The target is a HAD domain-containing protein from Chitinibacteraceae.

Target sequence: MDPKSSIFIYLDFDGVLHQDGEPAIDENGRLCKNPNLFCWLDDLQHVLNDFEDVRIIVSSDWRRLFEDETLIRLLGNVGSRFSGVVECTNSERYVEILQDASNRKIIYWLAIDDHESIEVAAPSDERLIFCRPDKGIGELAKQEELKQKIRALQKKIQSP

Starting minibinder sequence: MSEEEKERLKLEIRLEAVEEIAEFIRKVLENSEGLDEEDFIELAYFINQRRKRMLRRFKEVEEL

Here is the predicted structure of the unmutated complex.
């Protein structure tokens, strides 16, 4: 894949691919399986199916706990788009993403995230897609916003 | 509120989060013969949600 023609998505998990919530323990002290983990992954896949050259960099705190192989499996059908993780720093999410994009020399990118630093910056930075943590990318308006922003970047790549 | 009081509150919030996570992990280990990958995925969700809650509380303290 030609990295100069590729569009990168900095992808959060919590509040984007599934809602924020309280993890559950059953009456015996065992972890309950949460059937809603990654429940909005299919929505992301449906959006991205029209766009072959879109890559994913994981910005989620899940990158702190799992190796790349596991992150790829968790991403399911979009896992083939995996291109790495954001380096962990002490900076807020938006700054971490800006630093990563600069270090990788990525020109064409979007971020999908529910973090407050993304919410605050989104009105002034069209690369940012702020998700409500209880709806994530499952919200149809956010899916449409993602499509429109990917198409806008494709036009920029074709006519630099 | 003074900066010293804010730092004390944040320390208390951090210690509470550490204690909650440690107690949760202890309960899981006491009730498991072993942990498979699905168990680690659920544990990761728990840890990340507690961290997210702690960081929100830090920001609330900063606004006092």
């Amino acid at each position: 894949m030609d990295p100069k023609s590729s569009i990168f998505i900095y992808l959060d998990f919590d509040g984007v691919l599934h809602q924020d919530g309280e993890p559950a323990i059953d009456e015996n002290g065992r972890l309950c399986k949460n059937p809603n983990l990654f429940c909005w992954l299919d929505d992301l896949q449906h959006v991205l199916n029209d766009f072959e050259d879109v890559r994913i960099i994981v910005s989620s705190d899940w990158r702190r706990l799992f190796e790349d192989e596991t992150l790829i499996r968790l991403l399911g059908n979009v896992g083939s788009r995996f291109s790495g993780v954001v380096e962990c720093t002490n900076s807020e999410r938006y700054v971490e993403i800006l630093q990563d994009a600069s270090n990788r020399k990525i020109i064409y990118w979007l971020a999908i995230d529910d973090h407050e630093s993304i919410e605050v910056a989104a009105p002034s930075d069209e690369r940012l897609i702020f998700c409500r943590p209880d709806k994530g990318i499952g919200e149809l308006a956010k899916q449409e916003e993602l499509k429109q922003k990917i198409r806008a970047l494709q036009k920029k790549i074709q006519s630099p | 509120m003074s900066e010293e009081e804010k730092e004390r509150l944040k320390l208390e919030i951090r210690l509470e989060a550490v204690e909650e996570i440690a107690e949760f992990i202890r309960k899981v280990l006491e009730n498991s013969e072993g942990l498979d990958e699905e168990d680690f995925i659920e544990l990761a969700y728990f840890i990340n949600q507690r961290r997210k809650r702690m960081l929100r509380r830090f920001k609330e303290v900063e606004e006092l």

All structures and binding effects described here are computational predictions, with no experimental measurements behind them.

The first mutant carries Phe46→Leu, in the binder's second helix, where the phenylalanine rests against target Pro23. The prediction is neutral for binding, so the starting design remains the reference against which mutants are compared. Leucine also meets Pro23, suggesting that this contact does not require an aromatic ring.

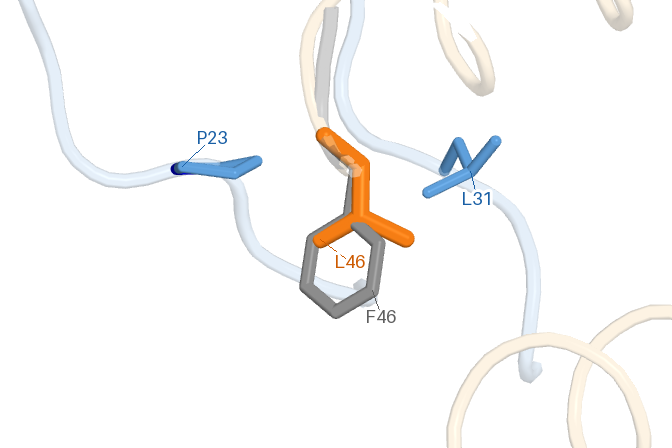
Phe46→Leu near target Pro23 and Leu31, with the old side chain in gray, the new one in orange and target residues in blue. Each close-up shows one of several predicted models, with close polar atoms joined by dashes; the discussion ignores those that don't recur across predictions.

Ile41→Met, in the same helix, replaces a branched side chain lying against target Trp62 and Leu74. Relative to the reference, the mutant is predicted to bind worse and is dropped. Methionine keeps these contacts and extends to target Leu37 and Phe38, but binder Tyr45 loses contact with Trp62, and binder Gln49 loses its hydrogen bond to the backbone of target Gly21. The longer side chain may unsettle its neighbours.

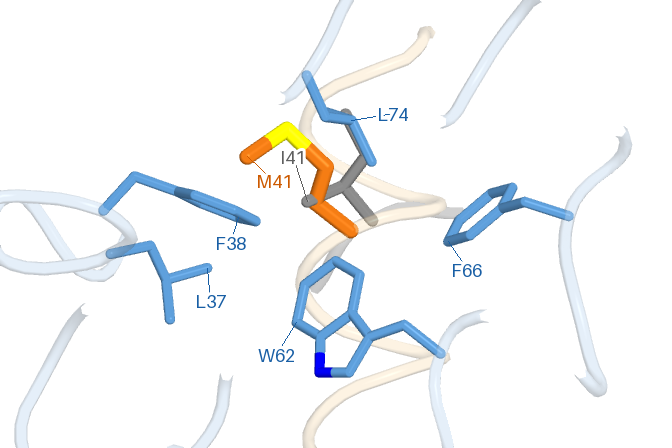
Ile41→Met with target Leu37, Phe38, Trp62, Phe66 and Leu74.

Tyr45→Phe removes a hydroxyl that hydrogen-bonds to the backbone of target Gln19 and Gly21, from a ring that contacts target Leu37 and Trp62. In the model, this mutant may well bind more tightly, and it becomes the reference. Phenylalanine retains the ring contacts and also lies against target His18, Gly21 and Pro23. Burying a hydroxyl costs its interactions with water, and a purely nonpolar ring may settle better here.

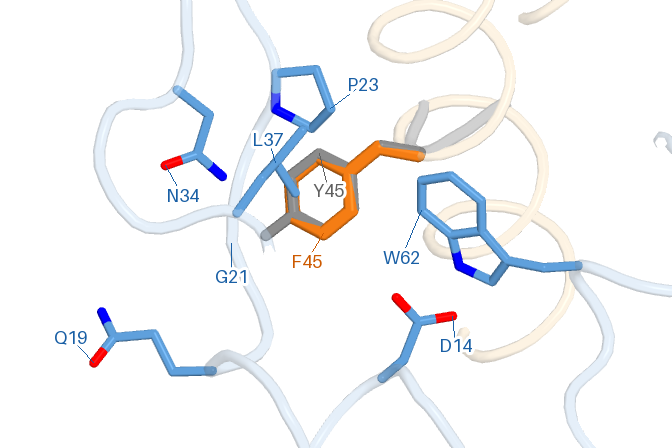
Tyr45→Phe among target Asp14, Gln19, Gly21, Pro23, Leu37 and Trp62.

Arg50→Asn alters a binder residue that forms a salt bridge with target Glu22. The mutant is expected to associate about as readily as the reference and is not retained. Asparagine makes no persistent contact with the target, while a salt bridge appears between binder Glu38 and target Lys33. Either the new pair compensates or the original contributes little.

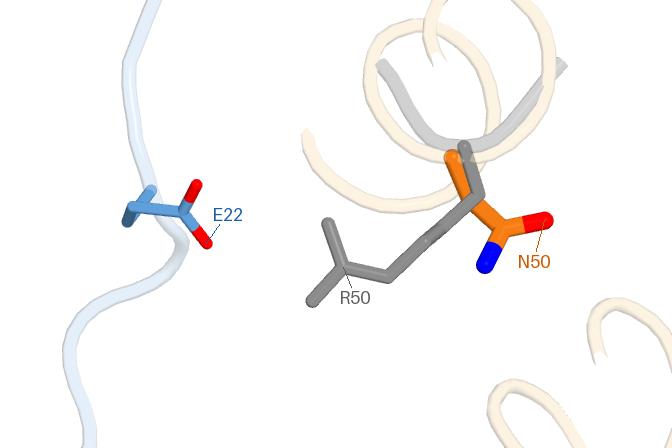
Arg50→Asn beside target Glu22.

Glu37→Asp shortens the binder's salt-bridge partner for target Arg73. The substitution can be regarded as neutral for predicted binding, and the reference stands. Aspartate scarcely reaches Arg73, so this pairing is probably dispensable, as is common for charges exposed to water.

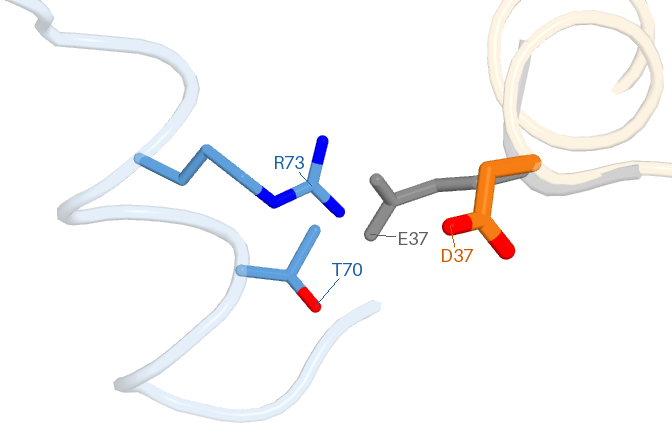
Glu37→Asp near target Thr70 and Arg73.

Glu42→Gln neutralizes a binder residue that contacts target Leu31, Lys33 and Asn34 and hydrogen-bonds to the Asn34 backbone. Here the substitution lowers predicted binding and is discarded. Glutamine keeps the hydrogen bond and the Lys33 and Asn34 contacts, but both it and binder Leu43 lose touch with Leu31. A carboxylate may hold this loop better, being a strong acceptor for backbone NH groups.

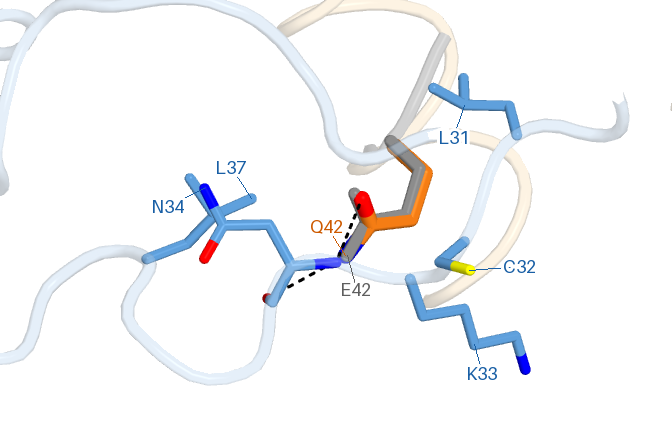
Glu42→Gln against target Leu31, Cys32, Lys33, Asn34 and Leu37.

Phe40→Ile exchanges a binder ring that only grazes target Phe66. The computed effect on binding is neutral, and phenylalanine stays. Isoleucine does make contact with Phe66, and binder Glu38 pairs with target Lys33, but neither brings an evident benefit.

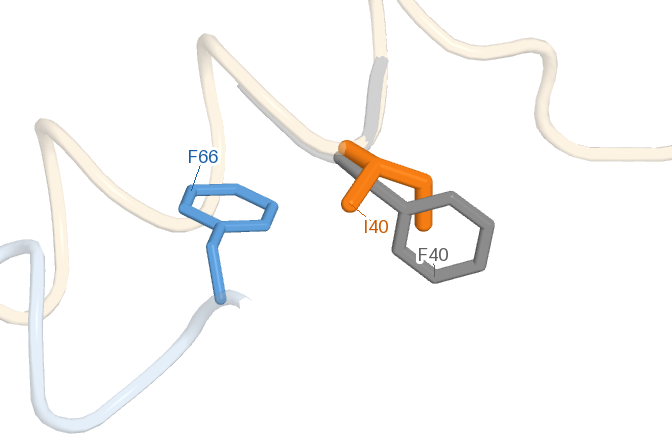
Phe40→Ile beside target Phe66.

Ala44→Gly deletes a binder methyl group that sits against target Trp62 and Phe66. Compared with the reference, the mutant is predicted to bind about equally well and is not adopted. Glycine makes only marginal contact with target Leu65 and Phe66, which suggests that the methyl adds little.

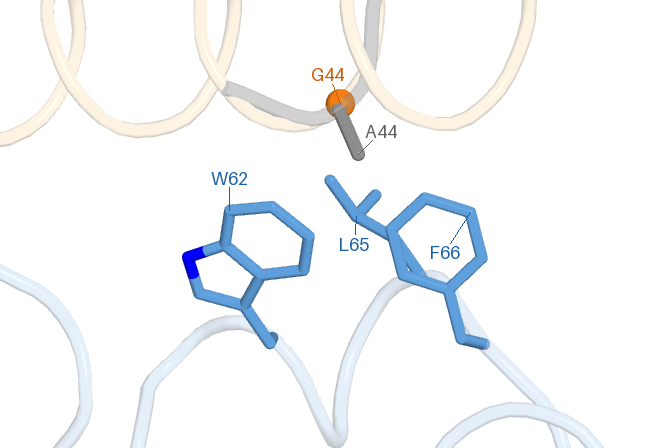
Ala44→Gly facing target Trp62, Leu65 and Phe66.

Ala44→Ile places a branched hydrophobic group at the same site, where alanine meets target Trp62 and Phe66. This mutant is expected to bind far less tightly than the reference and is rejected. Isoleucine touches both residues and target Leu65 as well, so lost contacts do not explain the result. The likelier cause is crowding where the helix passes close to the target.

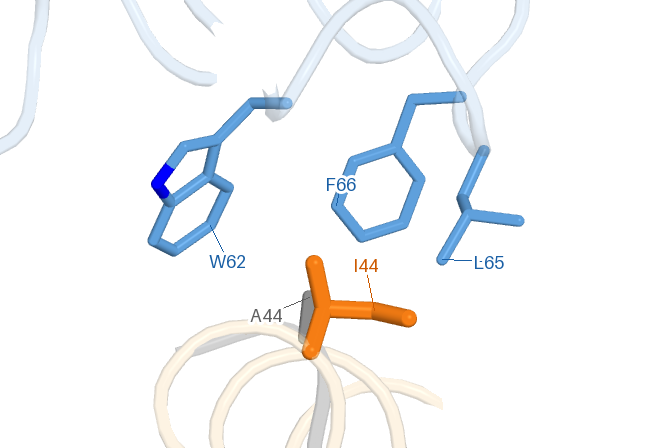
Ala44→Ile facing target Trp62, Leu65 and Phe66.

Phe46→Gly removes the binder side chain resting on target Pro23. The mutant is predicted to associate more readily and becomes the reference, carrying Phe45 with it. Glycine hardly touches Pro23, but binder Glu42 now contacts that proline, binder Asp39 reaches target Leu31, and binder Asn31 hydrogen-bonds to the backbone of target Gly29. Binder Phe24 loses its contacts with target Ile25 and Leu31, and Glu42 its contact with target Lys33. Since leucine made no difference, the gain may come from clearing enough space for the target loop to sit differently.

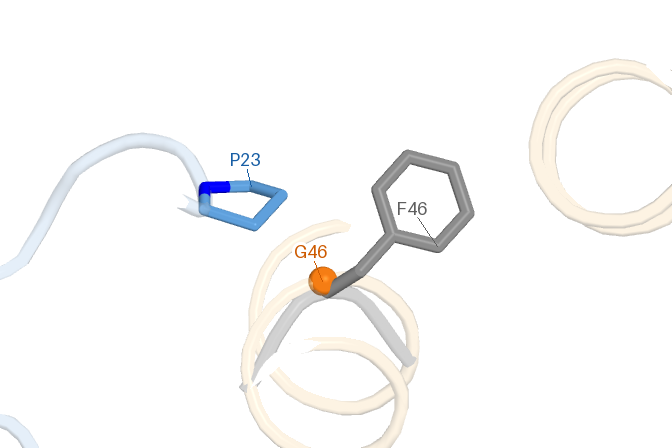
Phe46→Gly beside target Pro23.

Lys52→Arg changes a binder residue that forms salt bridges with target Asp20 and Asp114. Its predicted effect on binding is neutral, so lysine is kept. Arginine preserves these bridges and also touches target Asp14. Either positive side chain appears to suit this acidic patch.

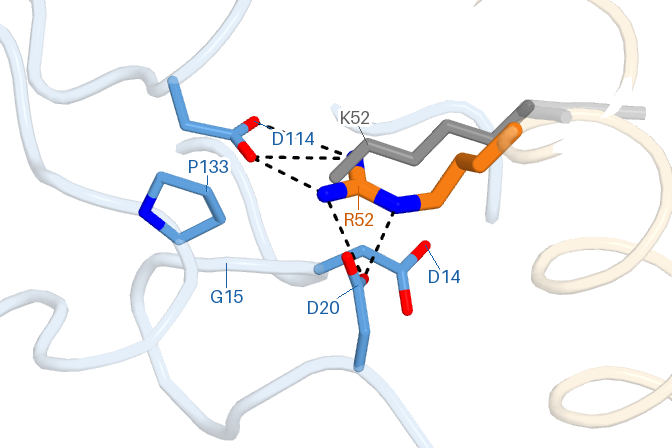
Lys52→Arg among target Asp14, Asp20, Asp114 and Pro133.

Asn48→Thr replaces a binder amide that lies against target Asp61. Here the substitution raises predicted binding, and it joins Phe45 and Gly46 in the new reference. Threonine hydrogen-bonds to target Asp14 and contacts both Asp61 and target Trp62, while binder Ala44 and Arg51 gain contacts with Trp62 and Asp61, respectively. A hydroxyl paired with a methyl plausibly suits this boundary between acidic and aromatic surfaces.

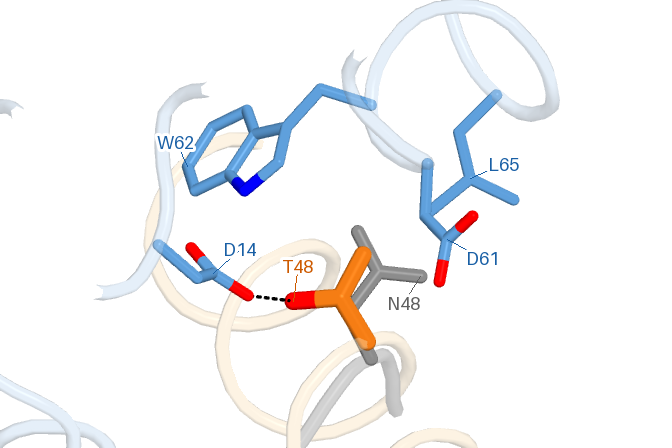
Asn48→Thr with target Asp14, Asp61, Trp62 and Leu65.

Phe24→Val, in the binder's first helix, replaces a ring that contacts target Pro23 in the current reference. The prediction is unfavorable for binding, and the mutant is set aside. Valine touches target Ile25 instead, and binder Phe45 also loses contact with Pro23. The larger ring may help hold this loop against the binder.

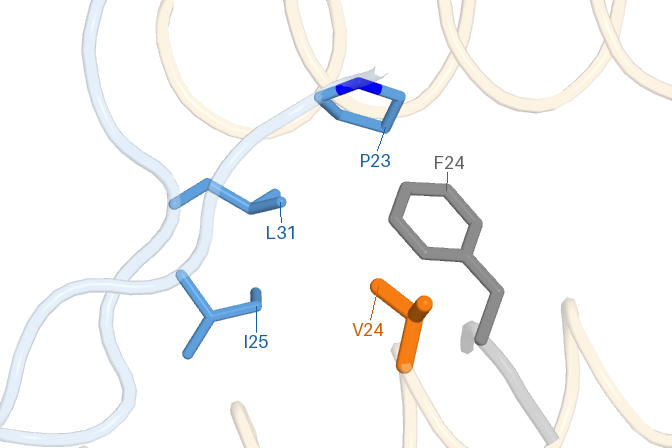
Phe24→Val near target Pro23, Ile25 and Leu31.

Glu42→Ile replaces a binder carboxylate that now hydrogen-bonds to the backbone of target Ala24 and Asn34, on a side chain touching target Pro23, Leu31 and Asn34. Against the reference, the mutant is predicted to bind worse and is not kept. Isoleucine contacts Pro23, Leu31 and target Lys33 but cannot form these hydrogen bonds. Glutamine also fared worse despite keeping its bond to Asn34, so the negative charge itself probably matters.

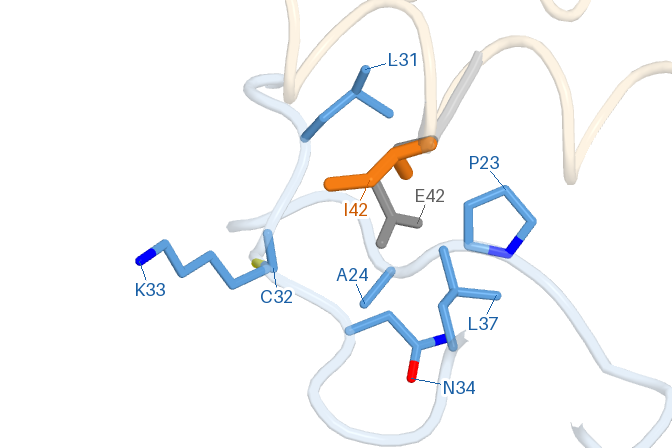
Glu42→Ile with target Pro23, Ala24, Leu31, Lys33 and Asn34.

Ala44→Tyr introduces an aromatic ring where the binder's methyl meets target Trp62 and Phe66. The mutant is expected to bind far less tightly, and alanine is retained. Tyrosine hydrogen-bonds to the backbone of target Asp61 and contacts Asp61, Trp62, Leu65 and Phe66. However, binder Ile47 loses contact with Leu65, and binder Thr48 with Asp61 and Trp62. Together with the glycine and isoleucine mutants, this points to a size limit.

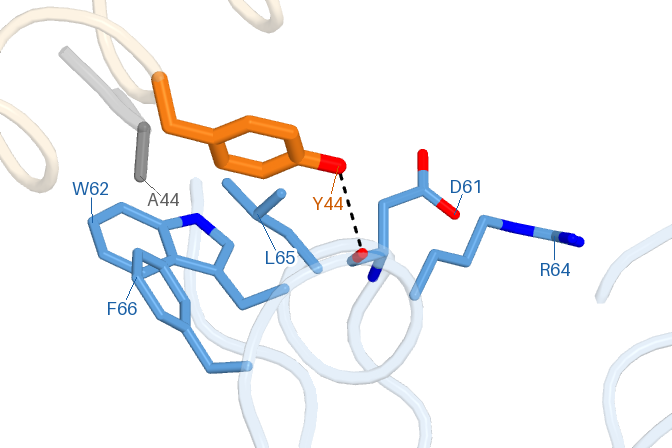
Ala44→Tyr against target Asp61, Trp62, Arg64, Leu65 and Phe66.

Gln49→His alters a binder residue that hydrogen-bonds to target Asp14, Asp20 and the Gly21 backbone, and lies against Asp20 and Gly21. The mutant is predicted to associate less readily than the reference and is dropped. Histidine keeps the backbone bond and contacts Gly21 and target Glu22, but no longer engages either aspartate. Its rigid ring may be unable to follow glutamine's path toward them.

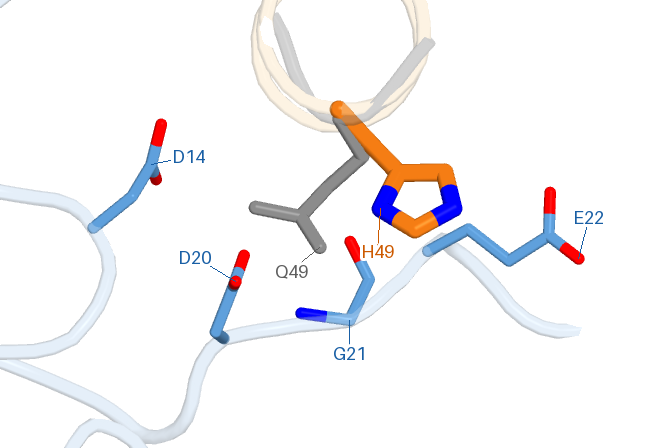
Gln49→His with target Asp14, Asp20, Gly21 and Glu22.

Gln49→Met substitutes a nonpolar chain for the same amide, which bonds to target Asp14, Asp20 and Gly21. This counts as neutral for predicted binding, and the reference is unchanged. Methionine forms none of the hydrogen bonds, yet still lies against both aspartates. Reach and flexibility therefore seem more important here than hydrogen bonding.

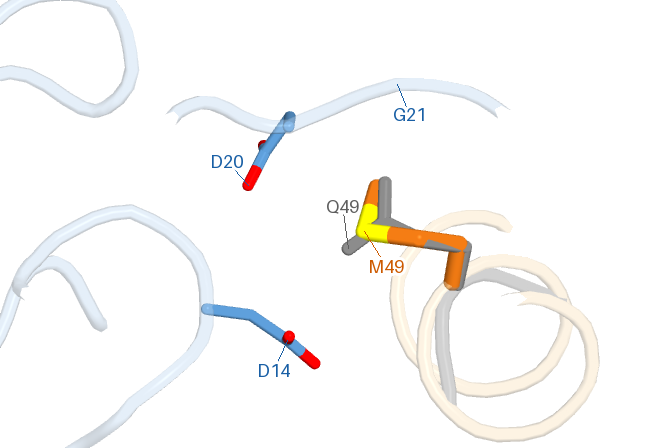
Gln49→Met with target Asp14, Asp20 and Gly21.

The best design overall combines Tyr45→Phe, Phe46→Gly and Asn48→Thr. It is predicted to bind far better than the starting design, and its interface is modelled with confidence.

Final sequence: MSEEEKERLKLEIRLEAVEEIAEFIRKVLENSEGLDEEDFIELAFGITQRRKRMLRRFKEVEEL

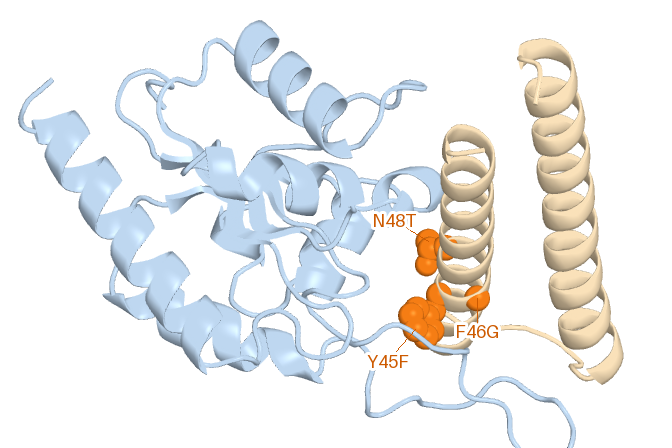
The final complex, with the target in pale blue, the binder in pale orange and side chains that differ from the start as orange spheres.

For this target, the predictions favor an interface carried mainly by the binder's second helix. Around target Trp62, they prefer isoleucine over methionine at binder position 41, a very small residue at 44, a ring without a hydroxyl at 45, and threonine at 48, where it can reach target Asp14. Along the target loop from Pro23 to Asn34, they favor glutamate at binder position 42, an aromatic ring at 24 and the room left by glycine at 46. The acidic patch of target Asp14, Asp20 and Asp114 accepts a flexible glutamine or methionine at binder position 49 and either lysine or arginine at 52. Binder positions 37, 40 and 50 tolerate the substitutions tried. The predictions argue against removing the charge at 42, shrinking 24 to valine, placing histidine at 49 and, above all, adding bulk at 44, even when the larger residue touches more of the target.